Designing a nanobody against the toxin CcdB

The target is toxin CcdB from Alphaproteobacteria: MARFDVYRDPRGSENLLLDVQADLLDQFDTRVAVPLLPHQPATAPVKRLNPVFIIDERRYVMHTQLMLAVPAGVLKVRVANLALHRDEITAALDLLFQGF

The starting nanobody, numbered sequentially along its chain: QVQLVETGGGLVQPGGSLKLSCAASGSISRLYIMGWYRQAPGKQRELVATMDDYGNIASEDSVKGRFTISRDNAKNTVYLQMNSLKPEDTAVYYCNAMKTAWDSDEYWGQGTQVTVSS

Here is the predicted structure of the unmutated complex.
Amino acid sequence: MARFDVYRDPRGSENLLLDVQADLLDQFDTRVAVPLLPHQPATAPVKRLNPVFIIDERRYVMHTQLMLAVPAGVLKVRVANLALHRDEITAALDLLFQGF
Amino acid sequence: QVQLVETGGGLVQPGGSLKLSCAASGSISRLYIMGWYRQAPGKQRELVATMDDYGNIASEDSVKGRFTISRDNAKNTVYLQMNSLKPEDTAVYYCNAMKTAWDSDEYWGQGTQVTVSS
């Protein structure tokens, strides 16, 4: 389990969950995750807040403002790691919490 | 500022092949995502295939195995090789680009017609 790992939604939806919690904090029973939703062509992502990634042959939008804590034990099916997009992910998180 | 110009459309028989090209100008840097959408008369514009600057590809299920997207980064150009064409592929094909992940503004070409009929 590593920061920026992407998991299937344990509830069975088409959404994915992006683990955004630092690896130093792996001892807790929960992880802070951000939903990745399949991109719909008719909707526009919010600039910087909702970056777009291609994962497993689909386009996904990171819905940063919908982050949640999940039990660590439900994050079982890893499908990708987005460490290559660290700058885009951290910029979205910074916008959410810092406003800049 | 970013301008996209498509070429390669035309009339082709079912089972035939076409290669679309889209050259980007007005950008100094490599574009984050480049790709292709299409729109048939009376339908909504739909994704065909896109590729990010790491080589990850997203494509519609109906074209998988028949269409291949590729990029020439030195020319800021994206290609779509379309094989085994079907009448259902008849549409205007639009080049699409996203300059950066941080600025999700999209740029569109004017489109090139692809017609598949006997």

All structures and outcomes here are computed, not measured, and reflect how favorably each interface is modelled.

Mutant 1. The change is Y to F at binder position 54, in CDR2, where the tyrosine rests against target L84 and H85. How would you characterise its impact on the bound state? Prediction: Essentially unaltered, so the starting design remains the parent, the best so far. Phenylalanine keeps both contacts, suggesting that the ring matters more than its hydroxyl. Elsewhere, binder D103 loses its salt bridge to target K47 at no evident cost.

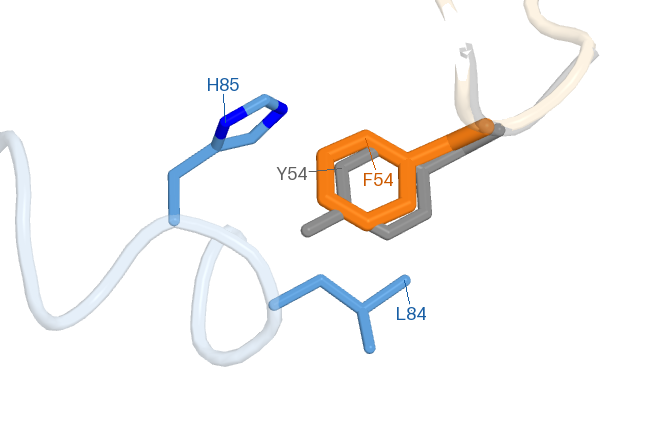
Y to F at position 54 beside target L84 and H85, with the old side chain gray, the new one orange and target residues blue. Throughout, dashed lines are the polar contacts of just the one model drawn; the description keeps to bonds found in a majority of the models.

Mutant 2. Binder Y32, in CDR1, hydrogen-bonds to the backbone of target V52 and leans on H85. Is Y to S at position 32 a gain, a loss or neutral for binding? Prediction: A loss, and the parent stays. The mutant cannot be placed reliably on the target. Serine keeps a hydroxyl but is probably too short to reach either partner.

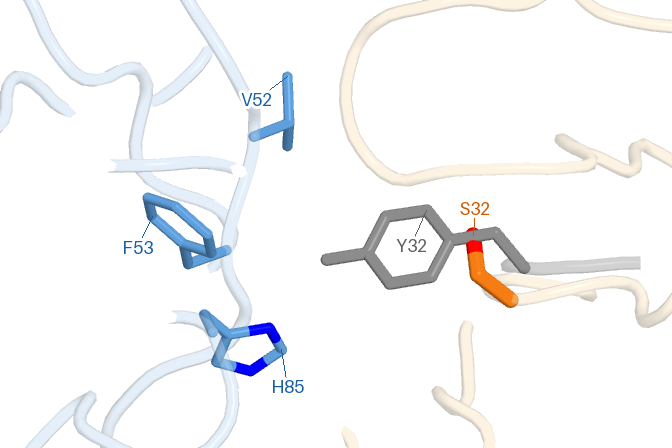
Y to S at position 32, with target V52, F53 and H85.

Mutant 3. Binder N96, at the base of CDR3, only grazes target R59. Does N to L at position 96 undermine what the parent does well? Prediction: Yes, and the change is dropped. The binding geometry becomes uncertain. So marginal a contact hardly explains the loss, though leucine may sit poorly in polar surroundings.

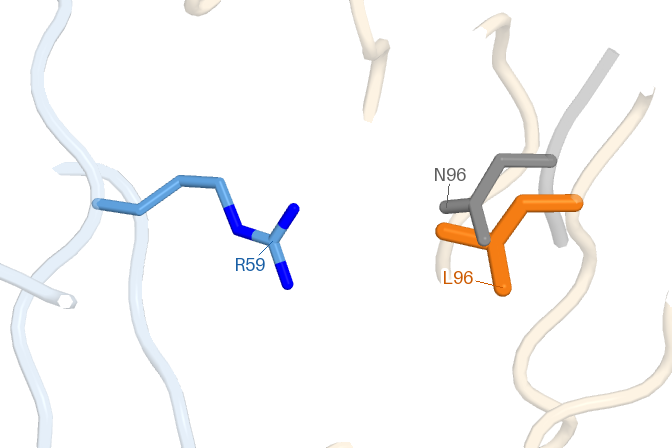
N to L at position 96, with target R59.

Mutant 4. Binder W102, in CDR3, makes a backbone-to-backbone hydrogen bond with target R48 and lies against R48, D87, E88 and A91. Does W to Y at position 102 raise, lower or preserve binding? Prediction: It roughly preserves it, and the parent stays. No dependable arrangement emerges, so the contacts cannot explain the result, which only tentatively suggests that tryptophan is replaceable.

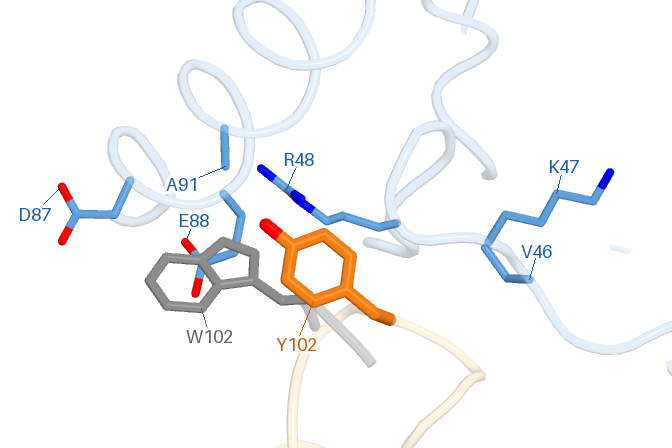
W to Y at position 102, with target R48, D87, E88 and A91.

Mutant 5. Binder N56, in CDR2, sits against target I54. With N to G at position 56, does the nanobody lose affinity? Prediction: Yes, affinity falls, and asparagine stays. The model settles on no clear pose. Glycine may both uncover I54 and leave the loop too flexible.

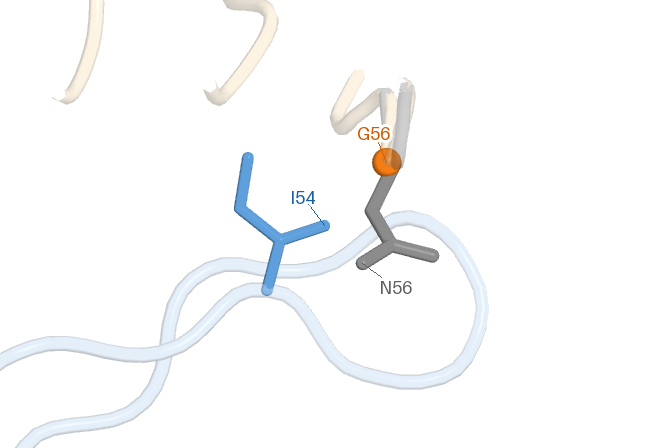
N to G at position 56, with target I54.

Mutant 6. The change is Y to F at position 32, where the binder's tyrosine meets target H85 and the V52 backbone. Would you call it a gain or a loss for binding? Prediction: Seemingly a loss, so the parent stands. Placement is again unreliable. Since only the hydroxyl is removed, the hydrogen bond to V52 probably matters.

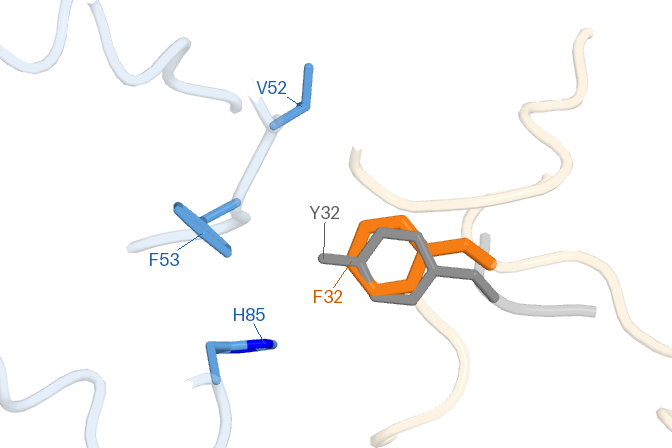
Y to F at position 32, with target V52, F53 and H85.

Mutant 7. The change is W to S at position 102, where the binder bonds to the target's R48 backbone and its ring system covers R48, D87, E88 and A91. What happens to the bound state? Prediction: It is stabilised, and this mutant becomes the parent. Serine keeps only the backbone bond, and binder A58 slips off target I54. Fewer contacts do not explain an improvement, but shedding bulk on this charged patch may let the loop settle more easily.

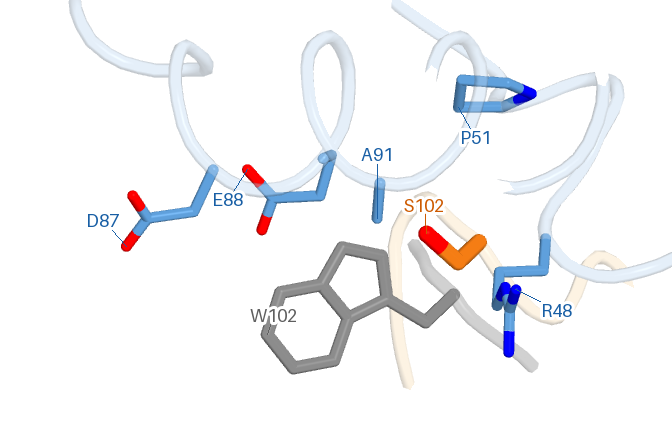
W to S at position 102, with target R48, D87, E88 and A91.

Mutant 8. Binder D103, in CDR3, lies against target K47 and forms a salt bridge with it. How would you label D to S at position 103 for binding: gain, loss or neutral? Prediction: Loss, so aspartate stays. Serine touches target V46 and hydrogen-bonds to its backbone, and binder A58 regains target I54. However, binder D105 also loses its bridge to K47, and the new contacts apparently cannot replace both charge pairs.

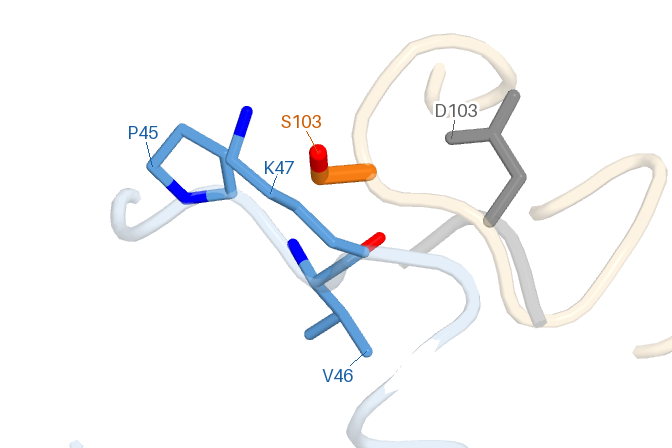
D to S at position 103, with target P45, V46 and K47.

Mutant 9. The change is D to R at position 103, the same binder aspartate that pairs with target K47. Does it undermine the parent's hold on the target? Prediction: Yes, severely, and it is discarded. No trustworthy pose is found. Arginine probably turns attraction to K47 into repulsion, which would explain why it fares worse than neutral serine.

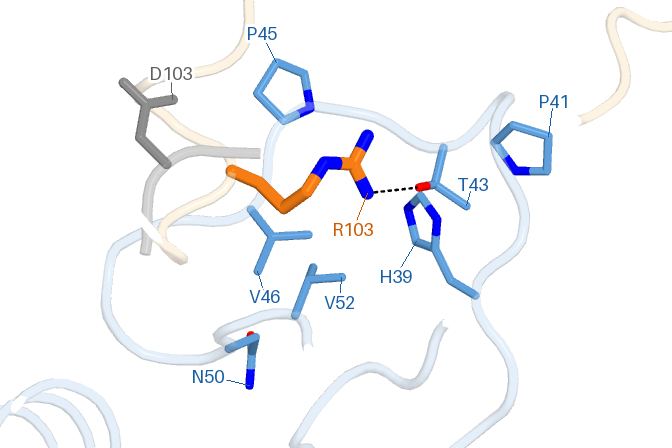
D to R at position 103, with target H39, P45, V46 and V52.

Mutant 10. Binder A58, in CDR2, contacts target E57 and R58. Indicate whether A to V at position 58 raises, lowers or preserves binding. Prediction: It raises it, giving a new parent that also carries S102. Valine keeps both contacts and reaches target I54, although binder Y37 loses its hydrogen bond to target R59. The extra methyl groups likely fill space beside the hydrophobic isoleucine.

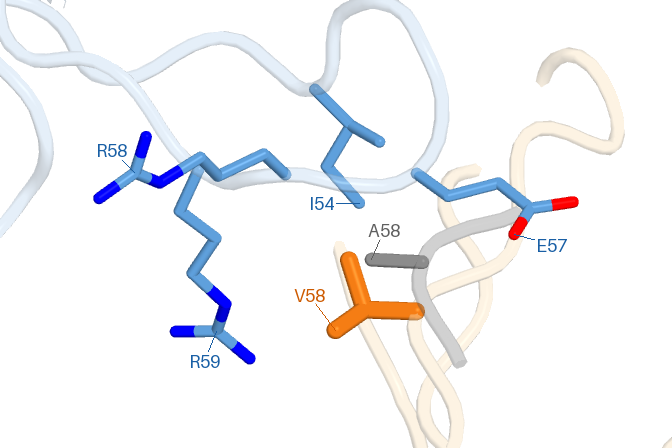
A to V at position 58, with target I54, E57, R58 and R59.

Mutant 11. Binder S102 holds target R48 only through a bond between their backbones. Does S to R at position 102 cost affinity? Prediction: Yes, a great deal, and serine stays. The bond survives, and the new arginine lies against R48. Putting two positive charges together is the likely problem, since the bulky but uncharged tryptophan and tyrosine were tolerated in an earlier background.

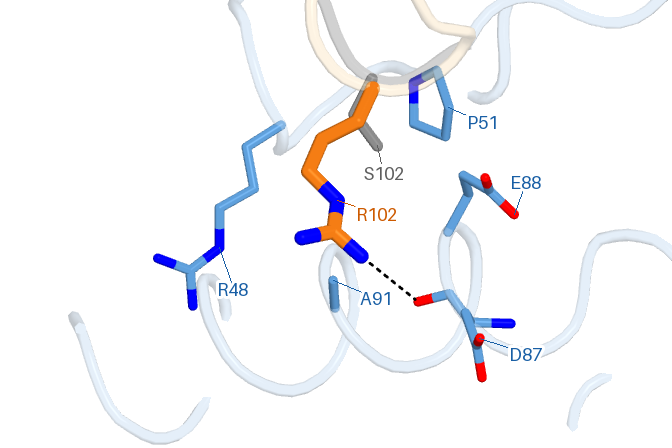
S to R at position 102, with target R48, P51, D87 and E88.

Mutant 12. The change is Y to V at position 32, whose tyrosine still links the binder to target H85 and the V52 backbone. Is this a gain or a loss for binding, in your view? Prediction: Seemingly a large loss, and the parent is kept. The complex has no well-defined arrangement. Valine lacks both ring and hydroxyl, and the three substitutions together suggest that this site needs a hydroxyl held at the end of a ring.

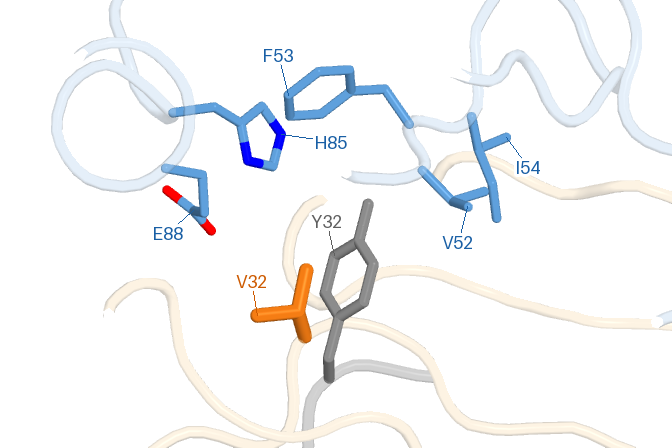
Y to V at position 32, with target V52, F53 and H85.

Mutant 13. The change is N to D at position 96, where the binder just brushes target R59. How does it affect the bound state? Prediction: It is about as stable as before, so the parent stays. Aspartate makes no consistent contact with the target. Taken with the leucine result, this suggests that a small polar residue suits the position, perhaps by supporting the nanobody's own structure.

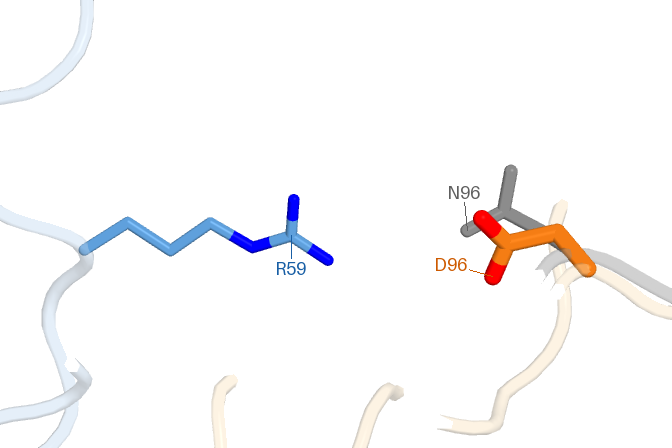
N to D at position 96, with target R59.

Mutant 14. Binder A101, in CDR3, touches target E88 and shares a backbone hydrogen bond with V52. Is A to V at position 101 a gain, a loss or neutral for binding? Prediction: A large loss, and alanine stays. The model cannot position the mutant with confidence. Where two backbones approach so closely, a branched side chain probably has no room.

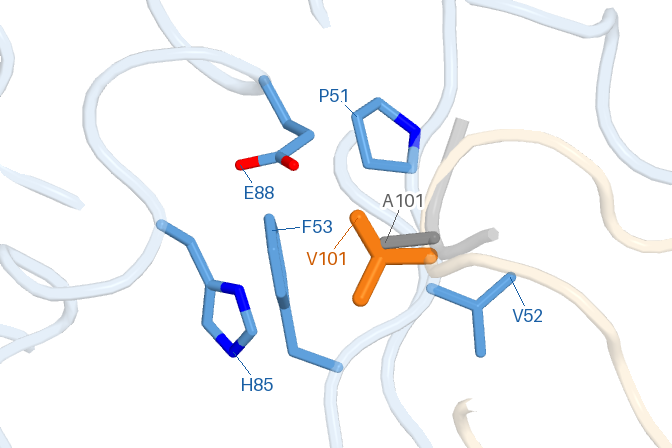
A to V at position 101, with target P51, V52 and E88.

Mutant 15. Binder T50, in CDR2, hydrogen-bonds to target R59. Does T to E at position 50 undermine the parent's interface? Prediction: No, it builds on it, and joins S102 and V58 in the new parent. Glutamate forms a salt bridge with R59 and lies along both R59 and target I54. Its charge likely complements the arginine while its longer carbon chain helps cover the isoleucine.

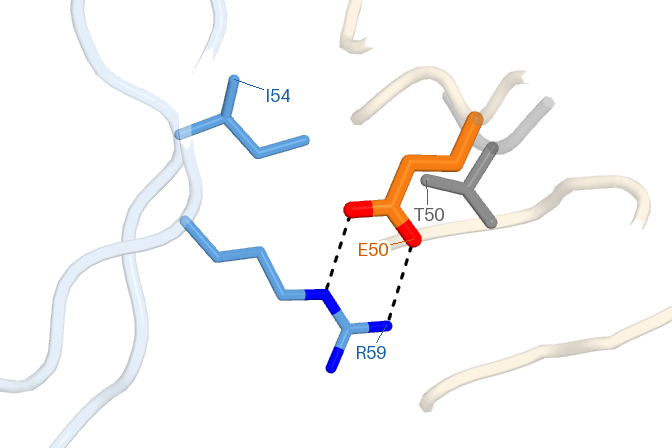
T to E at position 50, with target I54 and R59.

Mutant 16. Binder E106, in CDR3, also forms a salt bridge with target R59. Does E to Y at position 106 raise, lower or preserve binding? Prediction: It lowers it, and glutamate stays. Tyrosine touches target T43 and hydrogen-bonds to R59 and the A44 backbone, while binder M98 and S104 pick up target V46. But binder D103 lets go of target K47, and binder E50 fits less closely against R59. The added contacts apparently do not repay the lost salt bridges.

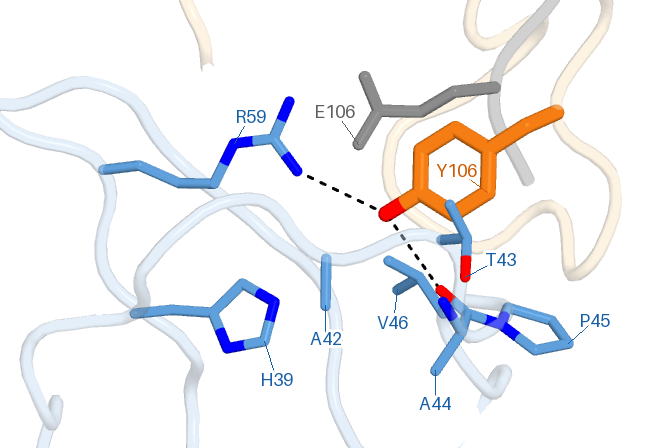
E to Y at position 106, with target T43, A44 and R59.

Mutant 17. Binder S104, in CDR3, rests on target P45. With S to Q at position 104, is affinity lost? Prediction: No, it is roughly preserved, and the parent stays. Glutamine keeps P45, reaches target V52 and hydrogen-bonds to the N50 backbone, while binder A101 loses touch with target E88. These shifts may simply cancel.

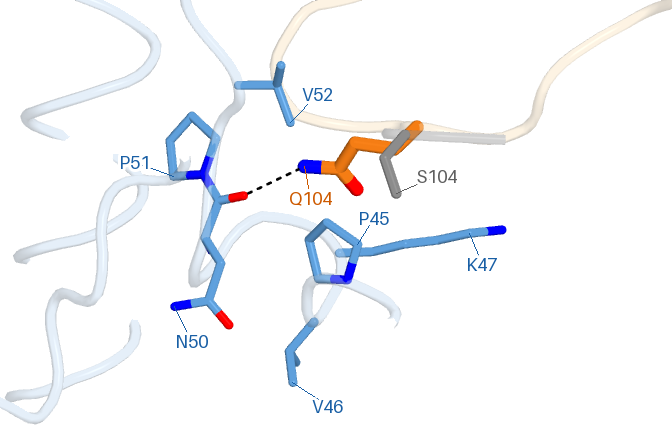
S to Q at position 104, with target P45, N50 and V52.

Mutant 18. The change is S to D at position 102, where the binder's backbone bonds to that of target R48. Would you judge it a gain or a loss for binding? Prediction: Seemingly a wash, so serine stays. Aspartate keeps the bond and touches target E88. Binder R30 gains a salt bridge to E88, while binder E50 lies less closely on target R59. Any attraction between the aspartate and R48 may be offset by the acidic E88.

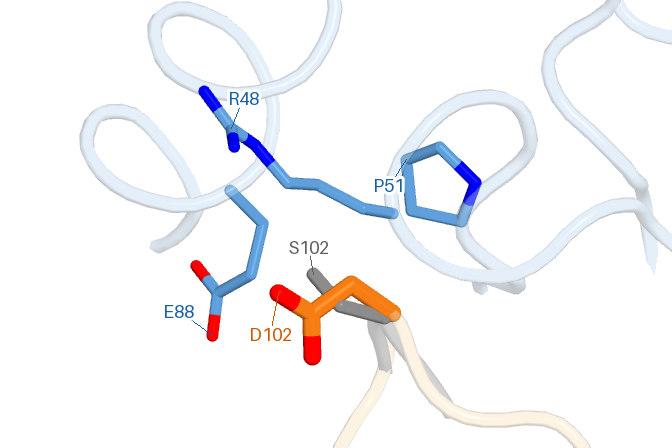
S to D at position 102, with target R48, P51 and E88.

The best design carries W to S at position 102, A to V at position 58 and T to E at position 50. It has a confidently modelled interface and is predicted to bind far better than the starting nanobody.

Its sequence is: QVQLVETGGGLVQPGGSLKLSCAASGSISRLYIMGWYRQAPGKQRELVAEMDDYGNIVSEDSVKGRFTISRDNAKNTVYLQMNSLKPEDTAVYYCNAMKTASDSDEYWGQGTQVTVSS

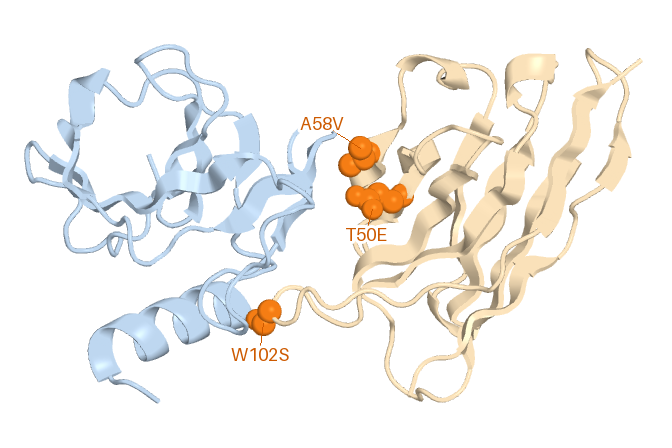
The final complex, with the target pale blue, the binder pale orange and the side chains that differ from the start as orange spheres.

The predictions favor a binder that meets this target's basic residues with acids: E50 and E106 for target R59, and D103 with D105 for target K47. Around the target strand holding V52 and I54, they favor tyrosine at binder position 32 to bond with the V52 backbone, and V58, N56 and the stem of E50 to cover I54. Small residues suit binder positions 101 and 102, whose backbones pair with target V52 and R48. Position 54 accepts either tyrosine or phenylalanine against target L84 and H85, and position 104 either serine or glutamine. The predictions argue against arginine at 102 or 103, branching at 101, glycine at 56, leucine at 96, replacing Y32, and trading the salt bridges at 103 or 106 for uncharged contacts.